Reading a computed design run: a minibinder against the DinB protein

Target, damage-inducible protein DinB from Acidobacteriota (possibly one domain of it): MSLTPNQAKVIADYTLTDYEHERAPTKRVISAVPAGQESYAPSAKCMKSLDLAWHLASSELFFLNGVCSGQFSSGESKRPDHIRNAQDVLAWYEENLPPAVARARQLSAEQLAQVIDFFGMMQLPGVVYLTLMVKHSAHHRGQLSAYLRPMGAKVPGIYGPSGDTQ
Starting binder, a 77-residue minibinder: GDDDLDEELRRILREAANGPDPAKRAMARMLLAMFRDPDVPIDEDFLAFVENLELDDEAYERFKKGARQFFGYDLDD

The site first. On the target, one helical stretch offers Val10, Ile11 and Tyr14, and another runs from Val128 through Leu132 to a histidine-rich end at His136, His139 and His140. Beside them lie a greasy strand patch (Phe118, Met121, Met122) and loops carrying Met1, Lys45, Met47 and Ser74. So the surface is mostly oily, with histidines and a few lysines around it.

Nobody has measured binding here; the structures and the outcomes alike come from a prediction model. The model can't place the starting binder on the target with any confidence, so the early designs have no reliable contacts to discuss. Each design is compared with the working design, meaning the best so far.

1. The change is Phe35Ala, in helix 2 of the binder. What Phe35 touches is unknown, because the working design has no trustworthy placement. Phe35Ala on the binder: predicted binding down vs. the working design, which stays as it is. Ala35 has no reliable contacts either. Swapping a large aromatic for a tiny side chain probably removes useful greasy surface, but no contact confirms that.

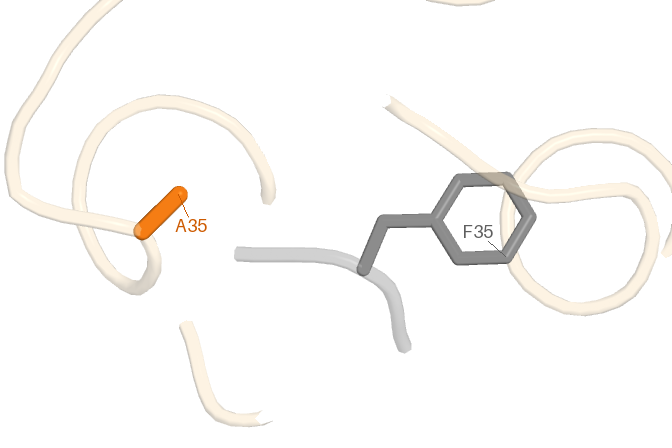
Close-up of Phe35Ala, with the old side chain gray, the new one orange and target residues blue; no target residue is close enough to be drawn. The close-ups each come from a single predicted structure, whose polar contacts are dashed; the text counts only contacts that most of the models share.

2. Two changes come together: Met34Leu in helix 2 and Phe70Tyr in helix 4. Neither old residue has a dependable contact to report. The pair is predicted to render the binder less potent at binding the target than the working design, so neither change is kept. The placement remains uncertain. Tyr70 adds a polar hydroxyl to an aromatic ring, which may suit an oily spot less well, but the two changes can't be separated.

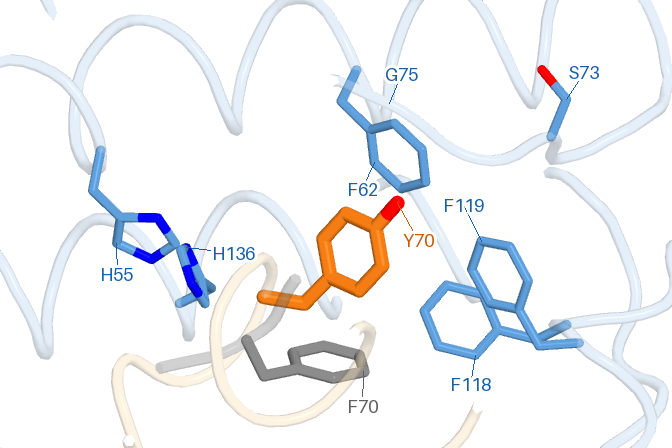
Close-up of Phe70Tyr, with target residues including His55, Phe62, Phe118, Phe119 and His136.

3. Four changes: Leu5Asp and Leu9Lys in helix 1, Met30Phe in helix 2 and Gln69Glu in helix 4. Again, the old contacts can't be read. Were the binder to take on all four, the expected result would be a loss of binding, and the working design stands. There is still no clear pose. Two greasy leucines become charged, a plausible cost on an oily surface, though no single change can be blamed.

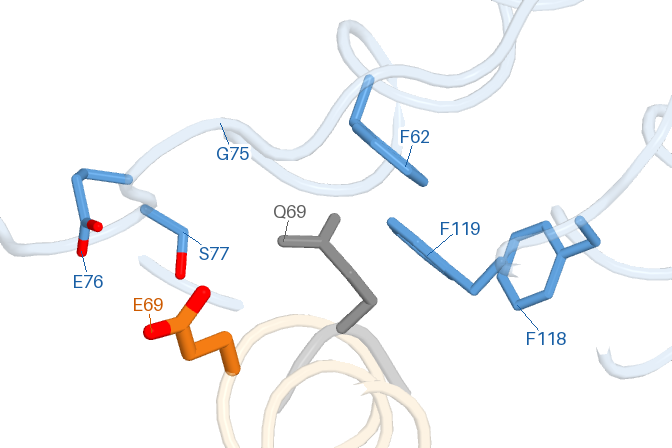
Close-up of Gln69Glu, with target residues including Phe62, Gly75, Glu76, Phe118 and Phe119.

4. Here Ala23Lys in helix 2 joins Gln69Glu in helix 4. Nothing reliable is known about what Ala23 or Gln69 touches at this point. Relative to the working design, the pair is predicted to weaken the association with the target, and it is dropped. The new residues have no trustworthy contacts, so the contacts can't explain the result. Both changes add charge, which may be part of it.

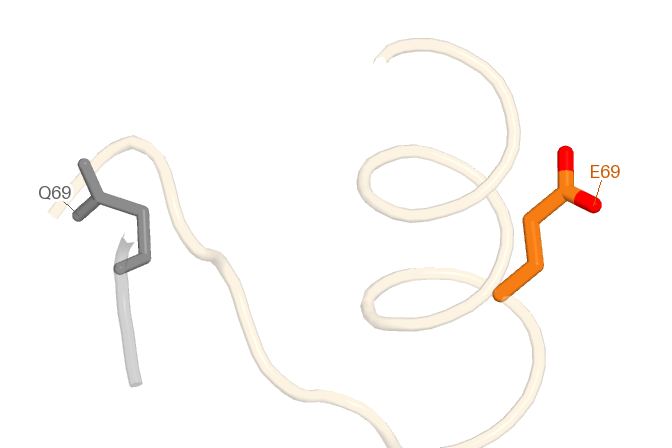
Close-up of Gln69Glu in this second pairing; no target residue is close enough to be drawn.

5. A single change, Phe63Arg, in helix 4. The contacts of Phe63 are as uncertain as the rest. With Phe63Arg, the overall complex is predicted to be more loosely bound, and the working design is unchanged. Arg63 finds no dependable partner. The likely reason is that a positive charge replaces a greasy ring close to an oily part of the target.

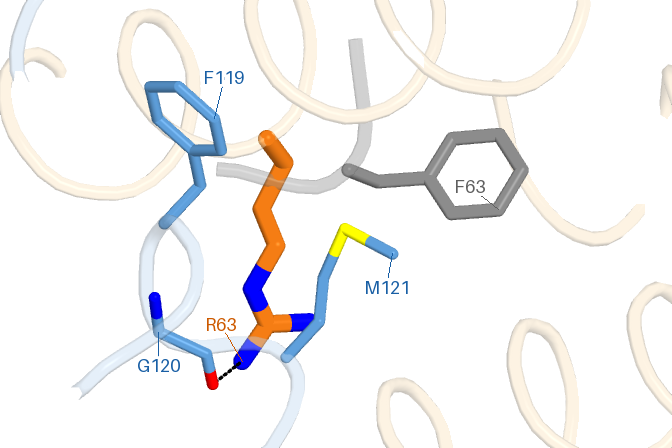
Close-up of Phe63Arg, with target residues Phe119, Gly120 and Met121.

6. Another single change, Leu9Ile, in helix 1. Leu9 has no readable contacts beforehand. Leu9Ile on the binder: predicted binding up vs. the working design, so Ile9 is carried forward. Ile9 now rests against the target's Val128, one oily side chain on another. Leucine and isoleucine are equally greasy and the same size, so the difference may lie in shape, but with no earlier contacts to compare, that is only a guess.

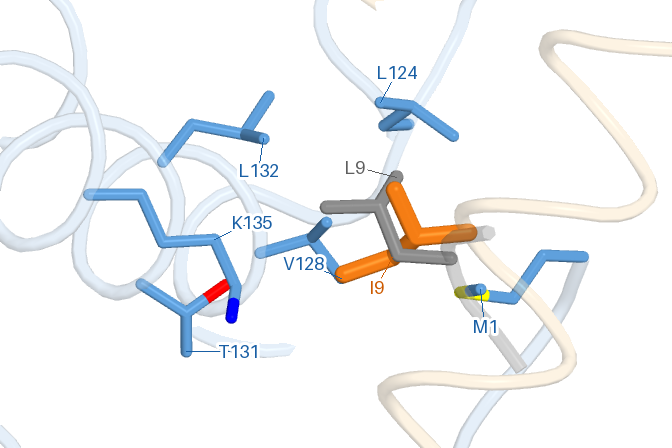
Close-up of Leu9Ile, with target residues including Leu124, Val128, Thr131 and Leu132.

7. Two changes: Glu44Ala in helix 3 and Phe71Met in helix 4. Glu44 has no steady partner on the target, while Phe71 lightly grazes Met47, His55 and His140. The pair is predicted to render the binder far less potent at binding the target than the working design, and it is not kept. The confident placement disappears. Losing an aromatic ring beside histidines may matter, but Glu44Ala could contribute too.

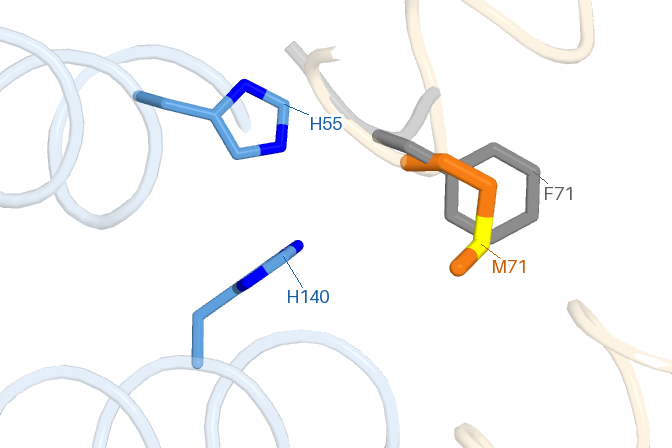
Close-up of Phe71Met, with target residues His55 and His140.

8. Four changes: Lys24Ala in helix 2, Asp39Leu and Pro41Phe in a loop, and Phe70Met in helix 4. Lys24 lies against Met121, Asp39 touches nothing steadily and Pro41 brushes Gln143. Phe70 sits against the target's Phe63, Phe118 and His136, while its backbone hydrogen-bonds to His55 and His136. Were the binder to take on all four, the predicted result would be a large improvement in binding, and all four are carried forward. Ala24 keeps Met121, Met70 keeps every contact of Phe70, and Leu39 and Phe41 have no steady ones. Elsewhere, the binder's Ala23 and Phe63 reach Met121 and the Arg62 side chain hydrogen-bonds to the backbone of Gly120, while Asp2 loses Tyr14 and Ile42 loses His139. These modest trades don't explain so large a gain.

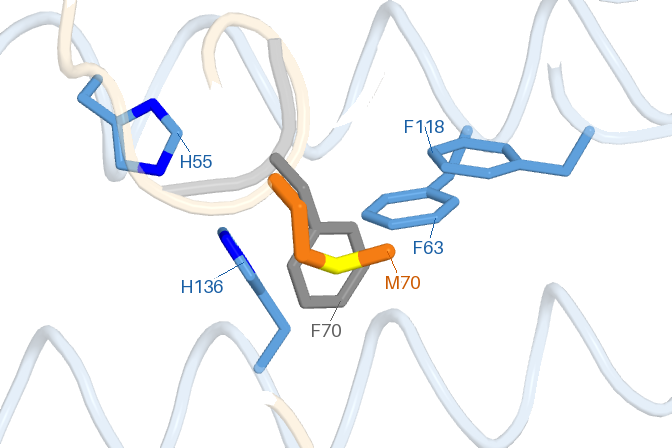
Close-up of Phe70Met, with target residues His55, Phe63, Phe118 and His136.

9. Two changes: Glu44Asp in helix 3 and Met70Asn in helix 4. Glu44 now lies against Lys45, and Met70 has the contacts just described. Relative to the working design, the pair is predicted to weaken the association with the target greatly, so the working design stays. The confident pose is gone. Polar Asn70 is probably a poor match for the phenylalanines around it, though the shorter acid at 44 came along and can't be excluded.

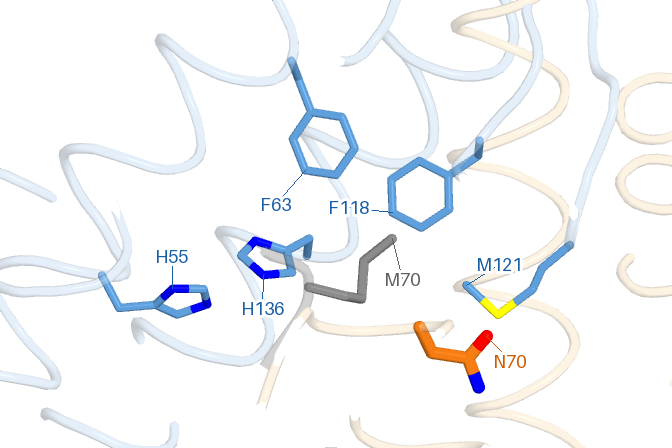
Close-up of Met70Asn, with target residues including His55, Phe63, Phe118 and His136.

10. One change, Lys65Gln, in helix 4. Lys65 lies against Ser74 and Phe119. With Lys65Gln, the overall complex is predicted to be about as tightly bound, and the working design keeps Lys65. Gln65 holds on to Phe119 but lets go of Ser74. Asp2 gains a hydrogen bond and packing with Tyr14, Leu39 meets Gly142, and Arg68 loses its hydrogen bond to Ser77. Gains and losses plausibly cancel, and the positive charge at 65 seems dispensable.

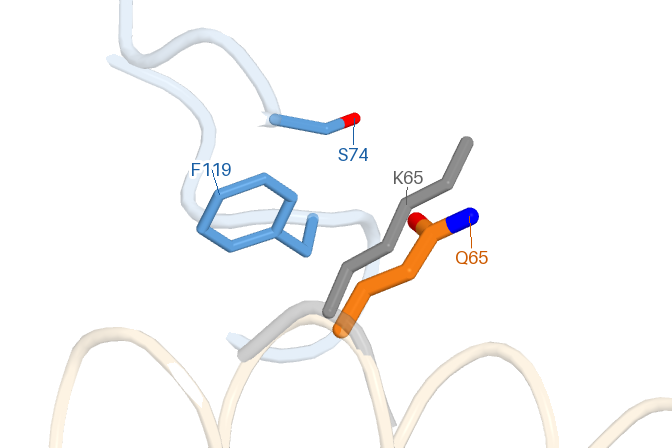
Close-up of Lys65Gln, with target residues Ser74 and Phe119.

11. Two changes in helix 2: Met30Phe and Arg36Asp. Neither old residue has a steady contact with the target. The pair on the binder: predicted binding up vs. the working design, and both are carried forward. Phe30 just reaches His139, Asp36 still touches nothing steadily, and the whole pose shifts. Asp2 gains its hydrogen bond and packing with Tyr14, and Leu5 trades Thr131 for Val10. In return, Asp6 loses a salt bridge with Lys135 and Glu8 loses Met1. The larger ring at 30 may help, but the pair is never split.

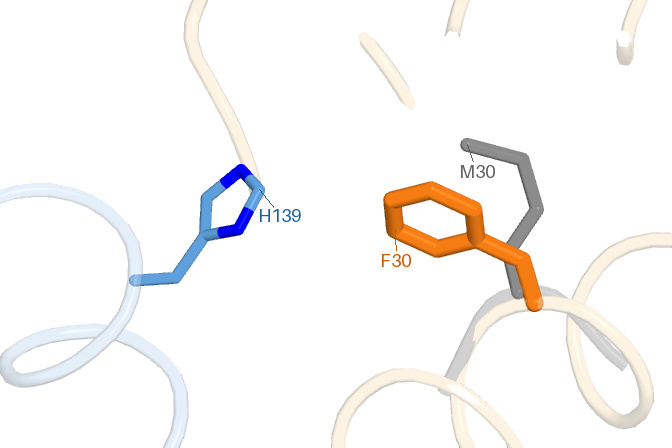
Close-up of Met30Phe, with target residue His139.

12. One change, Gly66Leu, in helix 4. Gly66 only skims Phe118 and Met121. The change is predicted to render the binder more potent at binding the target than the working design, and Leu66 is carried forward. It sits firmly against Phe118, Met121 and Met122. Arg62 also settles on Met121 and Tyr73 on Met47, while Met27 leaves Met121. The likely reason is simple: glycine has no side chain, and leucine gives this oily patch something greasy to hold.

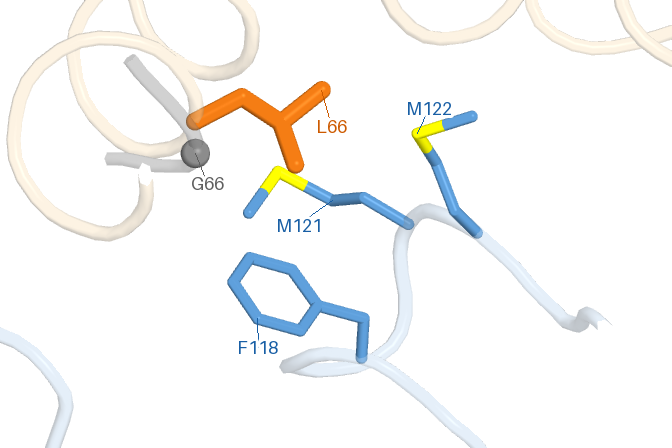
Close-up of Gly66Leu, with target residues Phe118, Met121 and Met122.

13. Four changes: Leu5Asp in helix 1, Leu39Asp in the loop, and Lys65Glu and Leu66Gly in helix 4. Leu5 packs against Val10, Ile11 and Tyr14, Leu39 grazes Ala138 and Gly142, Lys65 lies on Met121, and Leu66 covers Phe118, Met121 and Met122. Were the binder to take on all four, the predicted result would be a loss of binding, so none is kept. Asp5 keeps only Ile11, Asp39 only brushes Gly142, Glu65 has no steady partner and Gly66 is back to skimming. Ile12 also loses Met1, and Arg62 loses Met121, while Met27 regains Met121 and Phe35 meets Thr131. Less greasy contact is the probable theme, with the blame shared.

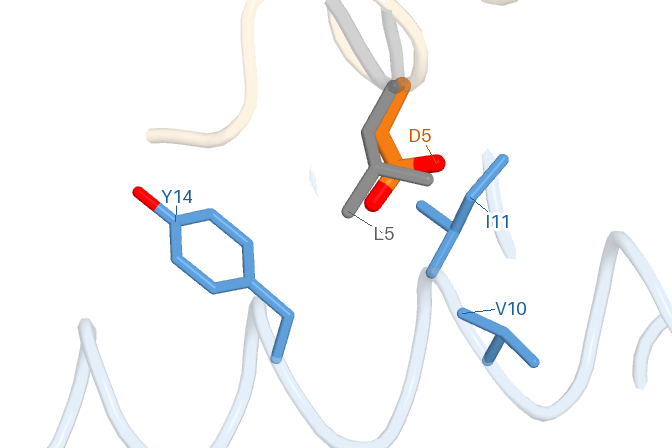
Close-up of Leu5Asp, with target residues Val10, Ile11 and Tyr14.

14. Two changes: Met34Phe in helix 2 and Gln69Glu in helix 4. Met34 packs against Lys135, His136 and His139. The Gln69 side chain hydrogen-bonds to the backbone of Gly75 and rests on Phe118 and Phe119. Relative to the working design, the pair is predicted to weaken the association with the target, and it is dropped. Phe34 keeps all three neighbors, and Pro38 gains Lys135. Glu69 adds Ser74 but loses the hydrogen bond to Gly75, which may be the cost, though Met34Phe isn't cleared.

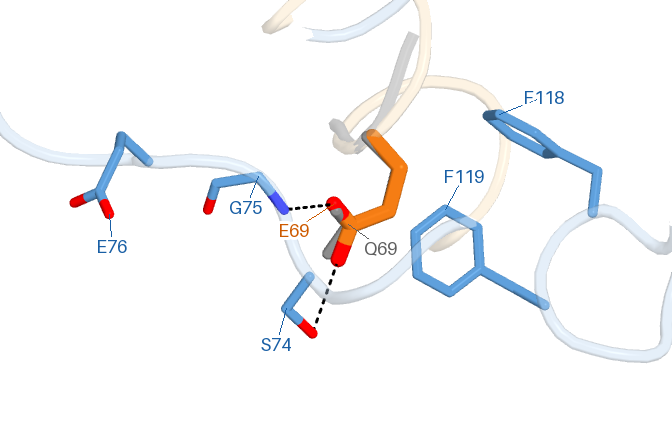
Close-up of Gln69Glu, with target residues including Ser74, Gly75, Phe118 and Phe119.

15. One change, Ile9Lys, in helix 1. Ile9 packs against Ile11, Val128 and Thr131. With Ile9Lys, the overall complex is predicted to be far more loosely bound, and Ile9 stays. The confident placement collapses. A charged side chain most likely can't replace a greasy one against Ile11 and Val128.

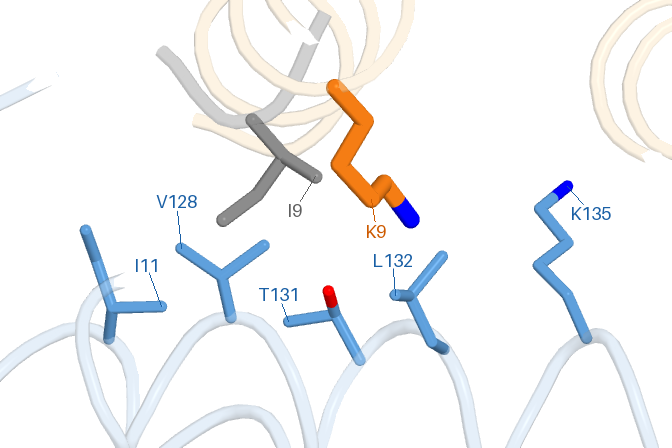
Close-up of Ile9Lys, with target residues including Ile11, Val128, Thr131 and Leu132.

16. One change, Ile12Leu, in helix 1. Ile12 packs against Met1, Leu3, Pro125 and Val128. Ile12Leu on the binder: predicted binding down vs. the working design, which keeps Ile12. Leu12 holds Met1, Leu3 and Pro125 but loses Val128, and Asp2 loses its hydrogen bond to Tyr14. Size and greasiness are the same, so side-chain shape is the likely difference.

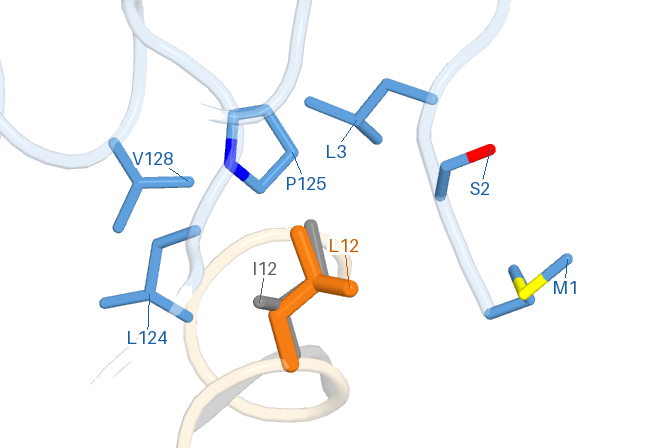
Close-up of Ile12Leu, with target residues including Met1, Leu3, Pro125 and Val128.

17. Four changes: Leu5Asp and Ile9Ala in helix 1, with Lys65Glu and Leu66Gly in helix 4. The old residues have the contacts given in designs 13 and 15. The set is predicted to render the binder far less potent at binding the target than the working design, and none is kept. Asp5 keeps only Tyr14, Ala9 only Thr131, and Gly66 merely skims its patch. Glu65 does gain a hydrogen bond to Ser74 and a place on Phe119, and Asp6 pairs with Lys135, Glu8 meets Ile11 and Met27 meets Met121. Against that, Asp2 loses Tyr14 and Ile12 loses Val128. Lost greasy surface is the likely cause, not assignable to one change.

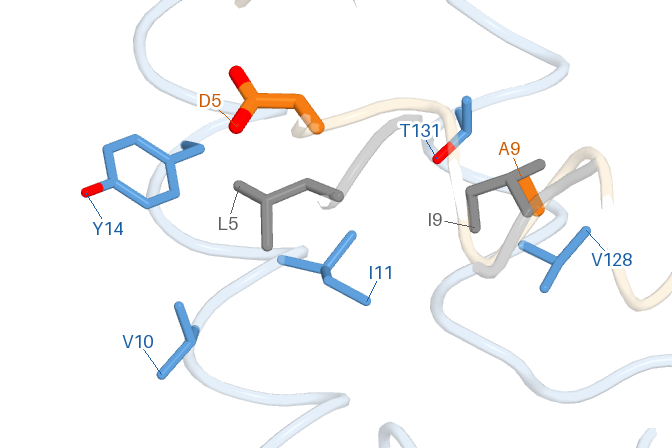
Close-up of Leu5Asp and Ile9Ala, with target residues Val10, Ile11, Tyr14, Val128 and Thr131.

The best design overall is therefore the one that Gly66Leu completes. It carries Leu9Ile, Lys24Ala, Met30Phe, Arg36Asp, Asp39Leu, Pro41Phe, Gly66Leu and Phe70Met, and it is predicted to bind far better than the start, with a confident pose.

Final binder: GDDDLDEEIRRILREAANGPDPAARAMARFLLAMFDDPLVFIDEDFLAFVENLELDDEAYERFKKLARQMFGYDLDD

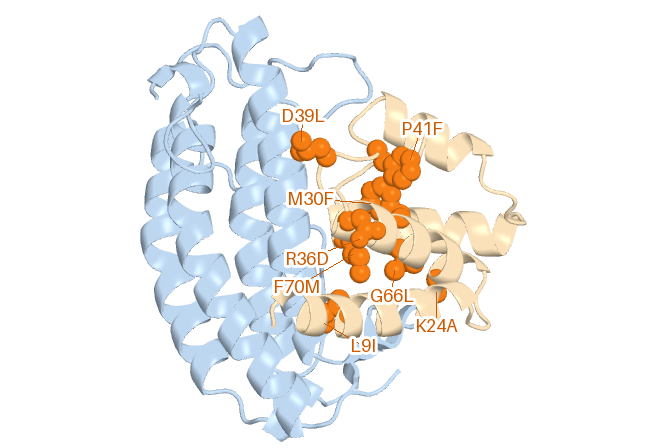
The whole final complex, target pale blue and binder pale orange, with the side chains that differ from the start shown as orange spheres.

What does this target want from a binder? The predictions favor a greasy face on helix 1. Position 9 wants an oily side chain, and isoleucine does best; lysine alone there is very costly. Position 12 prefers isoleucine to leucine. Leucine at 5 looks right against Val10, Ile11 and Tyr14, since aspartate appears only in losing designs, though always in company.

On helix 4, position 66 wants leucine against Phe118, Met121 and Met122, the clearest single gain. Position 70 seems to want a greasy side chain: methionine is in the best design, while tyrosine and asparagine each lose alongside another change. Phenylalanine at 71, near the histidines, and glutamine at 69, reaching Gly75, look worth keeping, with the same caveat. Position 65 tolerates lysine or glutamine, but glutamate appears only in losing sets. Phenylalanine at 35 and 63 is also favored, on single changes made before there was a confident pose.

Polar contacts belong at the edges, such as Asp2 with Tyr14 and Asp77 with Lys45. Above all, the predictions advise against putting charge into the oily center or trimming its side chains away.